The target was 2-amino-4-hydroxy-6-hydroxymethyldihydropteridine pyrophosphokinase from Prevotellaceae, an enzyme of folate biosynthesis. Its site consisted mainly of a helix bearing both charged and hydrophobic side chains, together with the loop that follows it.

Target sequence: MSVRILIALGSNHEQEKNVAFAMERLHSFFPSISFSRMLWTEPIGIASDRFVNALALADTDKEQEEVERILKQVEKECGRTREEKMRNIIRLDLDLLQWGTVRLREQDWERDYIRLLLQEMQWAF

Starting minibinder, 93 residues: LPDPFSELALSPRERRLARRIERILARGVPRPRPPTPQDRGLYFYLGAEGLYYYRNDPSPARREAIRRRIAEAVPGVSEEALREAMRVIDEGR

Computed backbone of the complex, before any changes:
């Protein structure tokens, strides 16, 4: 049975290129996937360069563990050195925000960009 | 209730046009080496973004905004490649 999922994409280094790479890779795993536009946001909780964020919405018949593995795989494909990790360089973060009717990462839902982009996905991109 | 997931999918035709835009932009940036997968991802995204917005608003003002967006996002892209990419955008309306 198909389940609806929401994925958050974020990058604070080569931001648009890495988010766009993620969009391509996610589309290969989730043919029904739709994306918001990219949005520049200020970092929260870390000292770093600005982020580019986007949202992805999909229907999938994959198990949640498989979806999580795919997200980790795509993150790994962008690479991250030990030095980058120490410097708060995030080439790509992919986070599952919703699984069907269940919200995940409740604190992340408070961020303004999520509300804005979800609204736009209904009307624009 | 409307399904928010259904509004952002590209048609198969629009995906083919976005791939043409990607190739045009990749060829139009002078580089000593081939574009990276990240570069190509961005070029595809810019094409998809432009096709989507132009489909929904095929005005001259929208067309110019798309052109500027691509030019700003792809530093060094040739004017010829930019013009070619915009011709593909025109096909998508």
């Amino acid at each position: 049975m198909s389940v609806r999922i929401l994925i958050a994409l974020g990058s604070n280094h080569e931001q648009e290129k890495n988010v766009a790479f993620a969009m391509e890779r996610l589309h290969s795993f989730f043919p029904s996937i739709s994306f918001s536009r990219m949005l520049w946001t200020e970092p929260i909780g870390i000292a770093s360069d600005r982020f580019v964020n986007a949202l992805a919405l999909a229907d999938t018949d994959k198990e949640q563990e498989e979806v999580e593995r795919i997200l980790k795989q795509v993150e790994k494909e962008c690479g991250r050195t030990r030095e980058e990790k120490m410097r708060n360089i995030i080439r790509l973060d992919l986070d599952l925000l919703q699984w069907g009717t269940v919200r995940l990462r409740e604190q992340d839902w408070e961020r303004d960009y999520i509300r804005l982009l979800l609204q736009e996905m209904q009307w624009a991109f | 209730l409307p399904d928010p997931f259904s509004e952002l999918a590209l048609s198969p035709r629009e995906r083919r046009l976005a791939r043409r835009i990607e190739r045009i932009l990749a060829r139009g940036v002078p580089r000593p080496r081939p574009p990276t997968p990240q570069d190509r991802g961005l070029y595809f995204y810019l094409g998809a973004e432009g096709l989507y917005y132009y489909r929904n608003d095929p005005s001259p003002a929208r067309r110019e905004a798309i052109r500027r967006r691509i030019a700003e996002a792809v530093p060094g892209v040739s004017e010829e490649a930019l013009r070619e990419a915009m011709r593909v955008i025109d096909e998508g309306r």

All structures and outcomes came from computed models of the complex, and none was measured. Each step made one or more replacements in the binder and was compared with the parent sequence, meaning the best design up to that point.

The first step changed leucine 42 to serine in the binder's second helix, where the leucine had rested against target Glu16 and Lys17. Predicted affinity was far lower, and the variant could not be placed reliably on the target. Glutamate and lysine carry their charges on hydrocarbon stems, and serine was probably too short to cover them.

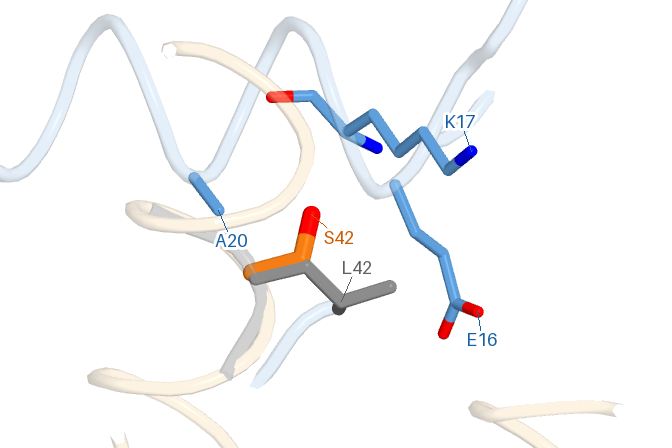
Leucine 42 to serine, laid onto the parent's pose, with the old side chain gray, the new one orange and target Glu16, Lys17 and Ala20 blue. Dashes in these pictures mark polar contacts in a single prediction; some don't hold up in repeat predictions, and the text doesn't count them.

The second step changed leucine 8 to methionine, leucine 42 to phenylalanine and tyrosine 45 to methionine. Leu8, in the binder's N-terminal loop, had grazed target Phe35 and Ser36. Tyr45, a helical turn beyond Leu42, had lain against target Met23 and Met38 and hydrogen-bonded to the latter's backbone. The calculation strongly disfavored the variant and gave no dependable pose. Losing the tyrosine ring may have mattered, but its effect was not isolated.

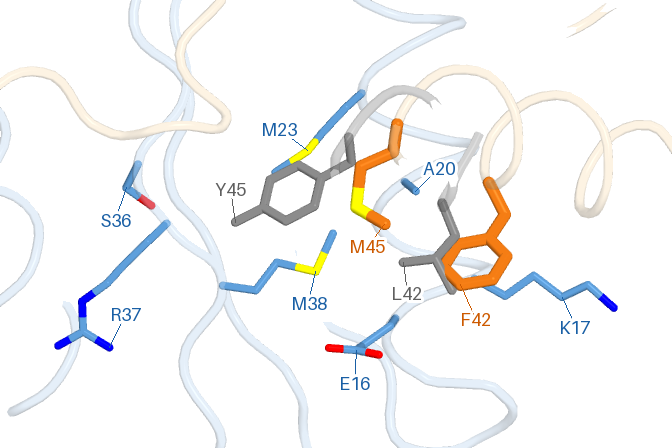
Tyrosine 45 to methionine and leucine 42 to phenylalanine, with target Glu16, Lys17, Met23 and Met38.

Next came glycine 41 to alanine, at a point in the second helix that had only brushed target Ala20 and Glu24. This variant outperformed the parent sequence in silico by a wide margin and took its place. Ala41 nestled against target Ala20 and Phe21, and the pose shifted, bringing binder Pro4 onto target Met121 and drawing binder Gln38 off target Asn18. The added methyl group likely filled a small hydrophobic gap, and alanine may also have steadied the helix.

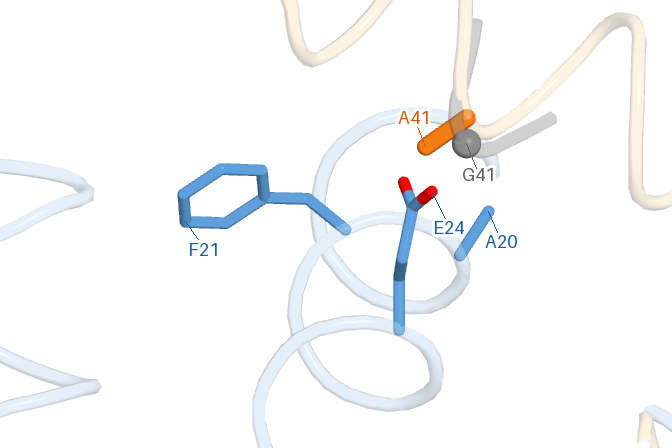
Glycine 41 to alanine, facing target Ala20, Phe21 and Glu24.

The fourth step changed proline 2 to asparagine, proline 4 to tryptophan, proline 37 to tryptophan and arginine 69 to histidine. The prolines had met target Glu120 (faintly), Met121 and Phe21 respectively, while Arg69, in the third helix, had formed a salt bridge with target Glu16. The variant was predicted to bind much worse. In a shifted pose, Trp4 only skimmed target Ser34, Trp37 stayed on target Phe21, and His69 hydrogen-bonded to target Glu16. Both the lost charge pair and a less rigid backbone could have contributed.

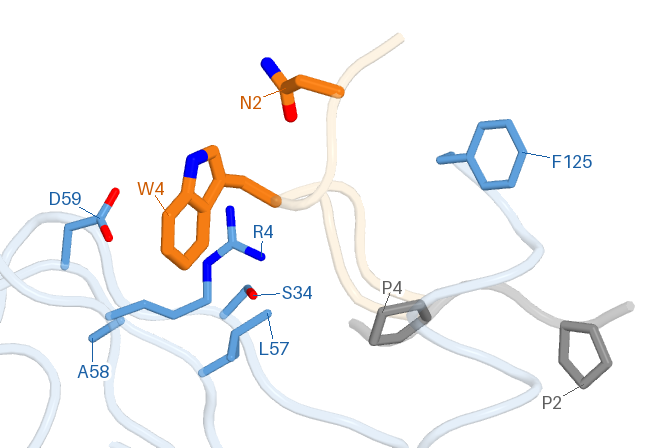
Proline 4 to tryptophan and proline 2 to asparagine, with the old binder laid onto the new pose near target Arg4, Ser34, Leu57 and Phe125.

The fifth step combined leucine 42 to arginine, tyrosine 53 to methionine and arginine 69 to histidine. Leu42 and Arg69 had both engaged target Glu16, whereas Tyr53 had no lasting partner. Predicted affinity fell sharply, and no credible pose emerged. Arg42 may have been repelled by target Lys17, while histidine, being mostly neutral, would poorly replace the charge at position 69.

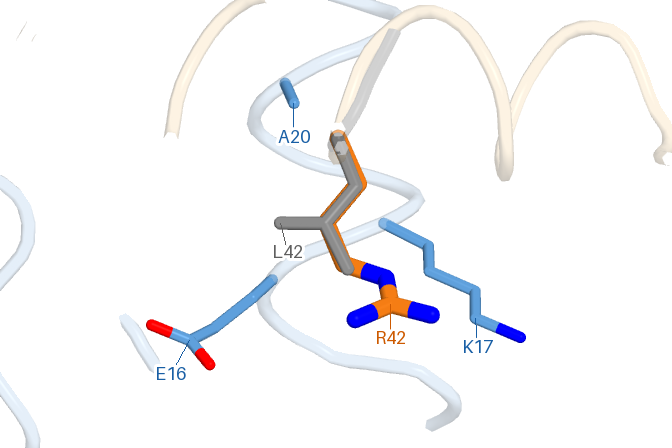
Leucine 42 to arginine, overlaid on the parent's pose beside target Glu16, Lys17 and Ala20.

The sixth step changed aspartate 3 to proline, glutamate 7 to leucine and arginine 19 to histidine. In the binder's loop, Asp3 had made no regular contact and Glu7 had just reached target His27. Arg19, in the first helix, had paired with target Glu24. The calculation favored this variant, and all three replacements were carried forward. Leu7 settled on target Phe35, although Pro3 and His19 found no stable partner and binder Pro4 left target Met121. The new hydrophobic contact, perhaps aided by a stiffer loop, may have outweighed the lost salt bridge.

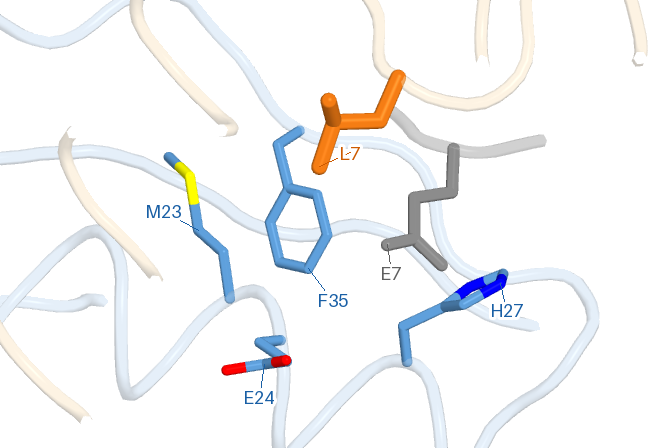
Glutamate 7 to leucine, with target Met23, Glu24, His27 and Phe35.

Arginine 69 to proline was then tried alone, again replacing the salt-bridge partner of target Glu16. It underperformed severely in silico. Pro69 made no sustained contact, and the binder moved. Because proline also disrupts helices, the cost could have reflected distortion as well as the missing charge.

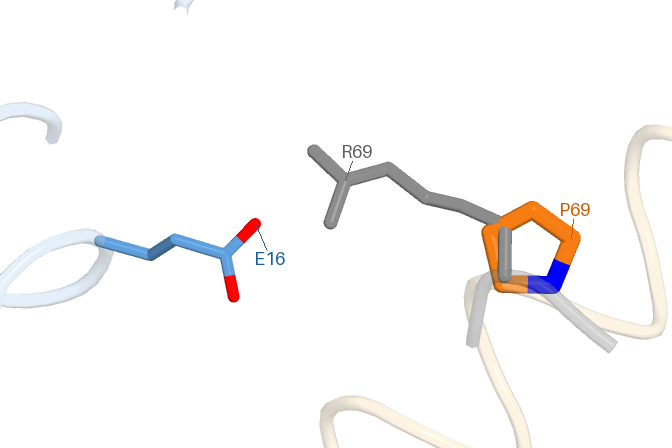
Arginine 69 to proline, opposite target Glu16.

The eighth step changed phenylalanine 5 to aspartate, leucine 8 to valine and glutamine 38 to leucine. Phe5 had lightly touched target Phe35 and Arg37, and Leu8 had skirted target His27 and Pro31 to Ile33. Gln38, in the second helix, had lain across target Lys17 and Phe21. Predicted affinity was much lower, with no trustworthy pose. Gln38 had the firmest contacts of the three, making its loss a plausible but unproven cause.

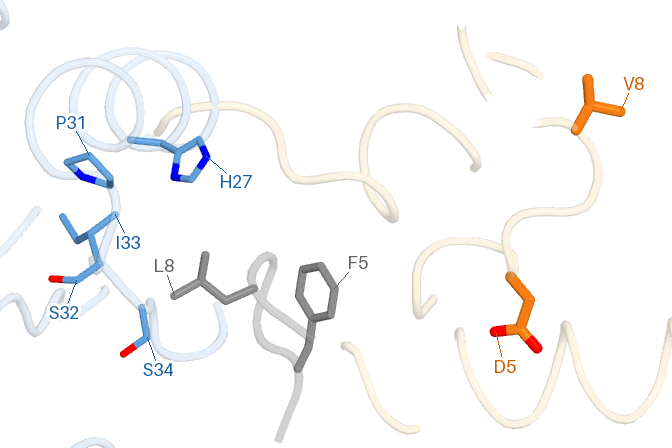
Leucine 8 to valine and phenylalanine 5 to aspartate, laid onto the parent's pose near target His27 and Pro31 to Ser34.

The ninth step brought together leucine 8 to tryptophan, proline 37 to phenylalanine and arginine 69 to tyrosine, at positions that had faced the target's loop, Phe21 and Glu16 respectively. The combination was heavily disfavored by the calculation. Yet Trp8 packed and hydrogen-bonded with target His27, Phe37 covered target Phe21 and Glu24, and Tyr69 hydrogen-bonded to target Glu16. These gains apparently failed to offset the loss of the salt bridge and of the contact between binder Ala41 and target Phe21.

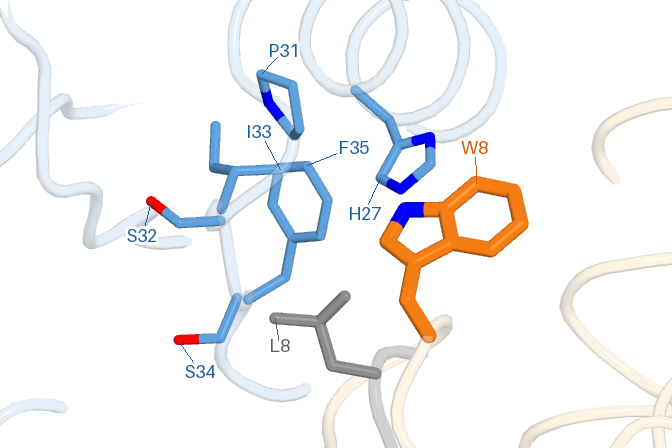
Leucine 8 to tryptophan, beside target His27 and Pro31 to Phe35.

The tenth step changed phenylalanine 5 to alanine, serine 6 to leucine, leucine 7 to isoleucine and alanine 73 to isoleucine. Leu7 had sat on target Phe35, Phe5 and Ser6 had brushed the same target loop, and Ala73 had grazed target Glu16. The variant was predicted to bind far worse, and its placement was uncertain. Reshaping three consecutive residues may have spoiled the fit between the two loops.

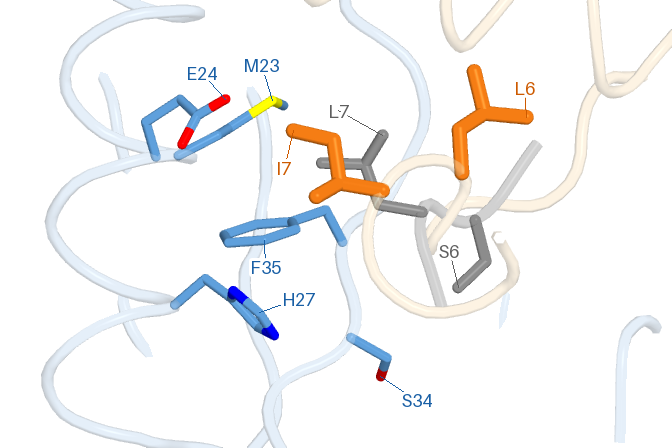
Leucine 7 to isoleucine and serine 6 to leucine, with target Met23, His27, Ser34 and Phe35.

The eleventh step changed serine 6 to tyrosine, glutamine 38 to glutamate, alanine 41 to lysine and tyrosine 45 to histidine. Ser6 had made only marginal contact, but the other three had together covered target Lys17, Ala20, Phe21, Met23 and Met38. The variant greatly underperformed in silico and had no well-defined pose. Lysine probably could not fit where alanine had, though the other replacements may have shared the blame.

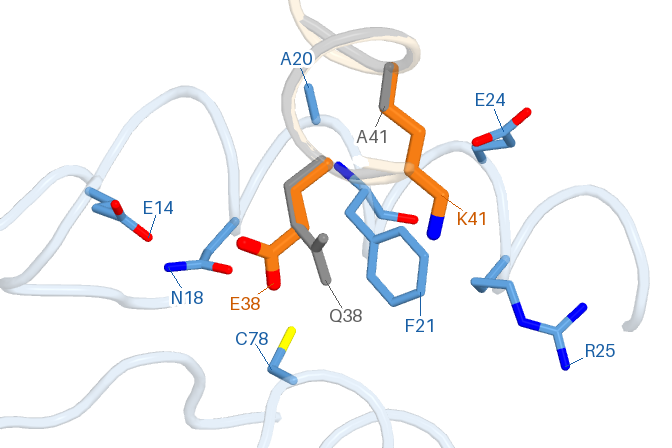
Glutamine 38 to glutamate and alanine 41 to lysine, overlaid on the parent's pose with target Asn18, Ala20, Phe21 and Glu24.

A single replacement followed, alanine 41 to arginine, where the methyl group had met target Ala20 and Phe21. Predicted affinity dropped steeply, and no convincing complex was obtained. Although target Glu24 offered an opposite charge nearby, the helices seemed to approach too closely to admit so long a side chain.

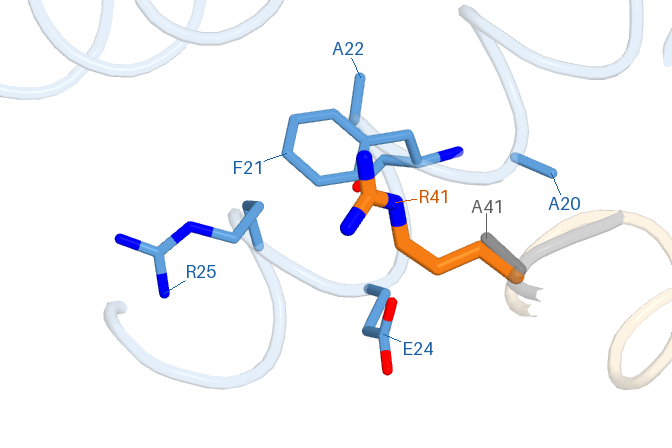
Alanine 41 to arginine, laid onto the parent's pose against target Ala20, Phe21, Glu24 and Arg25.

The thirteenth step changed serine 6 to leucine, glutamine 38 to serine, aspartate 39 to tryptophan and tyrosine 45 to methionine. Ser6 had bordered the target's loop, Gln38 and Asp39 had both touched target Lys17, the aspartate through a salt bridge, and Tyr45 had covered target Ala20, Met23 and Met38. The calculation strongly disfavored the result and left its pose unresolved. Removing a charge pair and packing surface together probably undermined the second helix's hold.

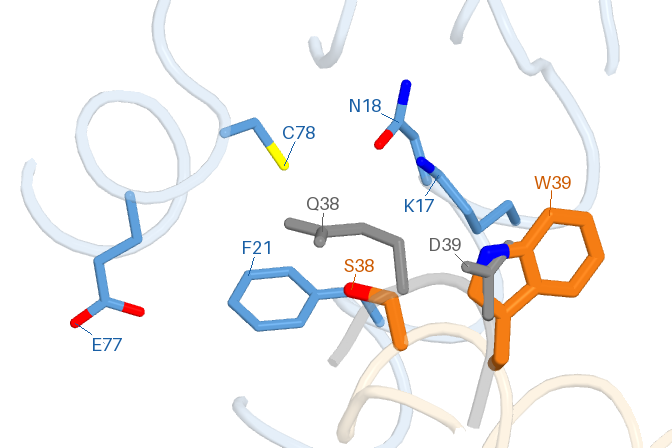
Glutamine 38 to serine and aspartate 39 to tryptophan, with target Lys17, Asn18, Phe21, Glu77 and Cys78.

The fourteenth step changed leucine 8 to serine, histidine 19 to arginine, leucine 42 to histidine and arginine 68 to alanine. Leu8 had lain loosely along the target's loop and Leu42 against target Glu16 and Lys17, while His19 and Arg68 had no persistent contacts. Predicted affinity was higher, and this variant became the parent sequence. Ser8 met target Ser34, and both it and binder Ser6 hydrogen-bonded to the backbone of target Phe35. Binder Pro4 and Leu7 reached target Arg37 and Met23 respectively. The restored Arg19 paired again with target Glu24, His42 kept the leucine's packing while adding a hydrogen bond to target Glu16, and Ala68 remained unengaged. A closer fit between the loops and better polar pairing probably helped, but no replacement could be credited alone.

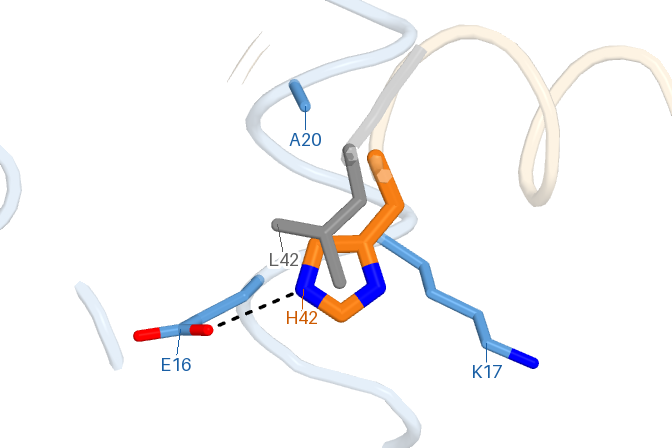
Leucine 42 to histidine, with target Glu16, Lys17 and Ala20.

The fifteenth step changed glutamine 38 to leucine, aspartate 39 to arginine and phenylalanine 44 to valine. Gln38 had spanned target Lys17 and Phe21, Asp39 had paired with that lysine, and Phe44 had scarcely reached target Glu24. The variant was predicted to bind much worse and could not be positioned with confidence. Placing a positive charge opposite the lysine was one likely contributor.

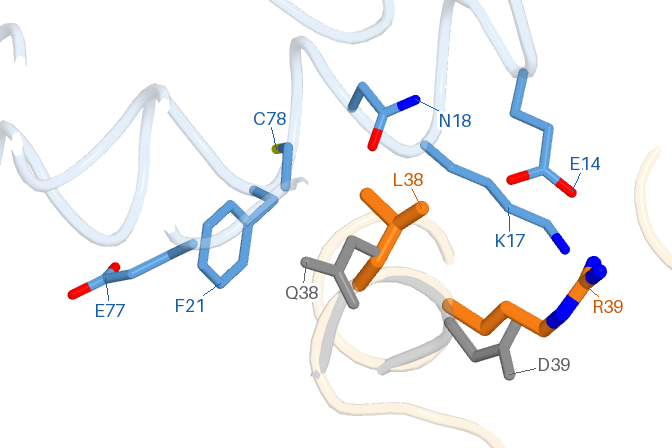
Glutamine 38 to leucine and aspartate 39 to arginine, overlaid on the parent's pose near target Lys17, Asn18 and Phe21.

The sixteenth step changed proline 32 to valine, histidine 42 to phenylalanine, tyrosine 53 to arginine and asparagine 56 to glutamine. Only His42 had consistently touched the target, at Glu16 and Lys17. Predicted affinity was essentially unchanged, and the parent sequence was retained. Phe42 lost the hydrogen bond but extended its packing to target Ala20, while the other three stayed out of contact. Extra packing may have compensated for the bond, which suggested that phenylalanine was tolerable here, at least in this background.

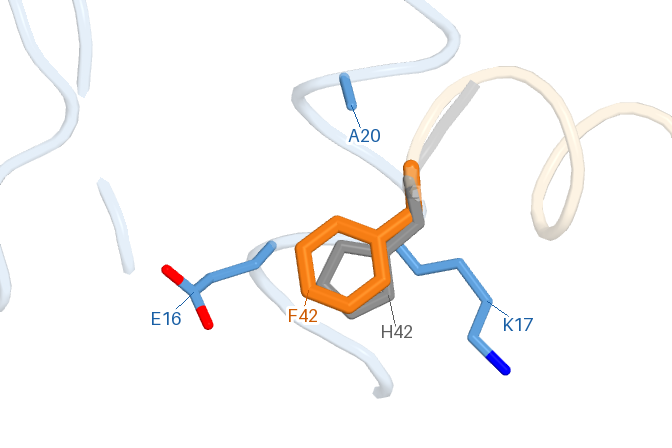
Histidine 42 to phenylalanine, facing target Glu16, Lys17 and Ala20.

The seventeenth step changed serine 8 to arginine, glutamine 38 to glutamate, histidine 42 to arginine and phenylalanine 44 to leucine. Ser8 had bonded to the backbone of target Phe35, Gln38 and His42 had both lain against target Lys17, and Phe44 had skimmed target Glu24. The variant underperformed drastically in silico, yielding no reliable pose. Arginine may have been too bulky between the loops and unsuitably charged beside the lysine.

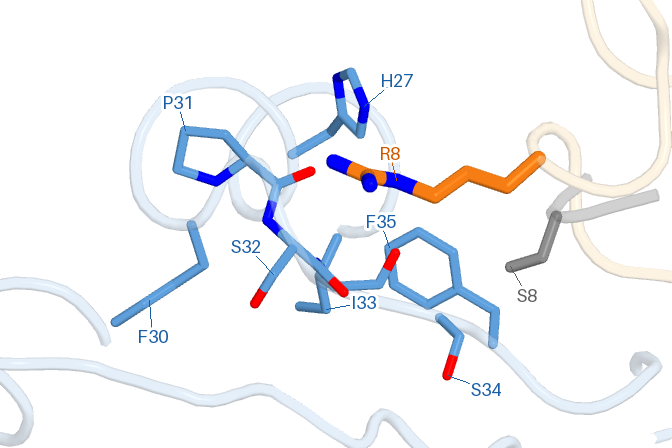
Serine 8 to arginine, laid onto the parent's pose beside target His27 and Phe30 to Phe35.

Alanine 41 to glutamine was then examined alone. By this stage the alanine touched target Ala20, Phe21 and Glu24. The replacement was strongly disfavored by the calculation. Gln41 nevertheless kept the same neighbors, and binder Ser6 gained contact with target Ser36, so the contacts did not explain the result. Crowding, or burial of a polar amide, was a possible cause.

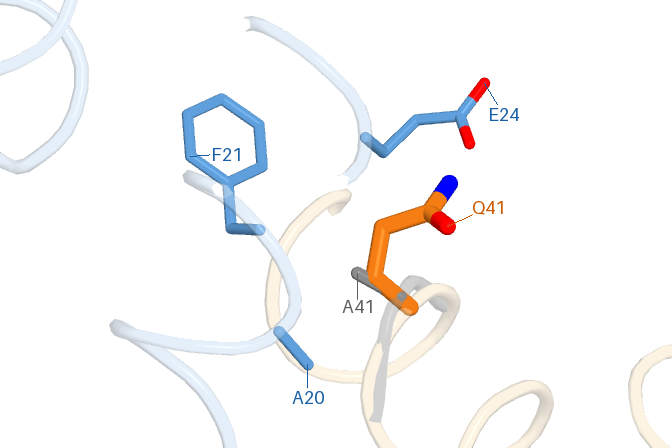
Alanine 41 to glutamine, with target Ala20, Phe21 and Glu24.

The nineteenth step changed alanine 9 to leucine, glutamine 38 to arginine, alanine 41 to glycine and histidine 42 to phenylalanine. Ala9 had no regular partner, while the others had lined the target's helix from Glu16 to Glu24. Predicted affinity was far lower. Arg38 kept the glutamine's packing and hydrogen-bonded to target Asn18 and the backbone of target Cys78, but approached the like charge of target Arg91. Phe42 stayed on target Glu16 and Lys17 without a hydrogen bond, and Leu9 remained unengaged. Gly41 merely grazed target Glu24, and binder Pro37 came away from target Phe21. In light of the third step, the missing methyl group probably accounted for part of the decline.

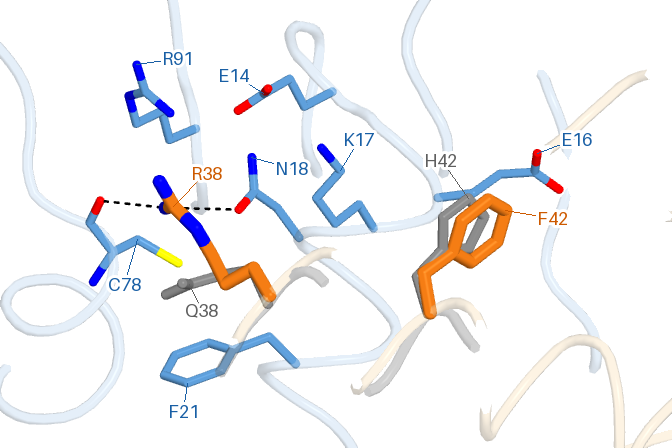
Glutamine 38 to arginine and histidine 42 to phenylalanine, with target Glu16, Lys17, Asn18, Phe21, Cys78 and Arg91.

The best design overall was that of the fourteenth step, which was predicted to bind far better than the start and had a confidently modelled interface. It differed from the start by aspartate 3 to proline, glutamate 7 to leucine, leucine 8 to serine, glycine 41 to alanine, leucine 42 to histidine and arginine 68 to alanine.

Final sequence: LPPPFSLSALSPRERRLARRIERILARGVPRPRPPTPQDRAHYFYLGAEGLYYYRNDPSPARREAIRARIAEAVPGVSEEALREAMRVIDEGR

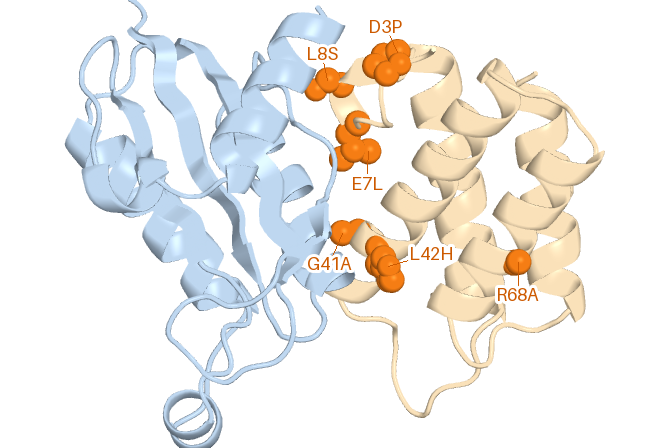
The whole final complex, with the target pale blue, the binder pale orange and side chains that differ from the start as orange spheres.

Taken together, the predictions favored a binder helix lying close along the target's helix. The clearest preference was for alanine at binder position 41, against target Ala20 and Phe21, where glycine appeared too small and glutamine and arginine too large. Position 42 suited a side chain big enough to cover target Glu16 and Lys17, such as histidine, leucine or, in one background, phenylalanine. Serine was disfavored there, as were both variants containing arginine. Around this core, binder Pro37 and Gln38 covered target Phe21, and the ring of binder Tyr45 covered target Ala20, Met23 and Met38. Every variant altering those three was disfavored, although none was altered alone.

At the edges, the favored design matched charges, pairing binder Asp39 with target Lys17, binder Arg69 with target Glu16 and, less indispensably, binder Arg19 with target Glu24. Its loop offered a hydrophobic Leu7 flanked by small serines that hydrogen-bonded to the backbone of target Phe35. The calculations weighed against variants that crowded position 41 or gave up the charges at positions 39 and 69, even where larger side chains made new contacts.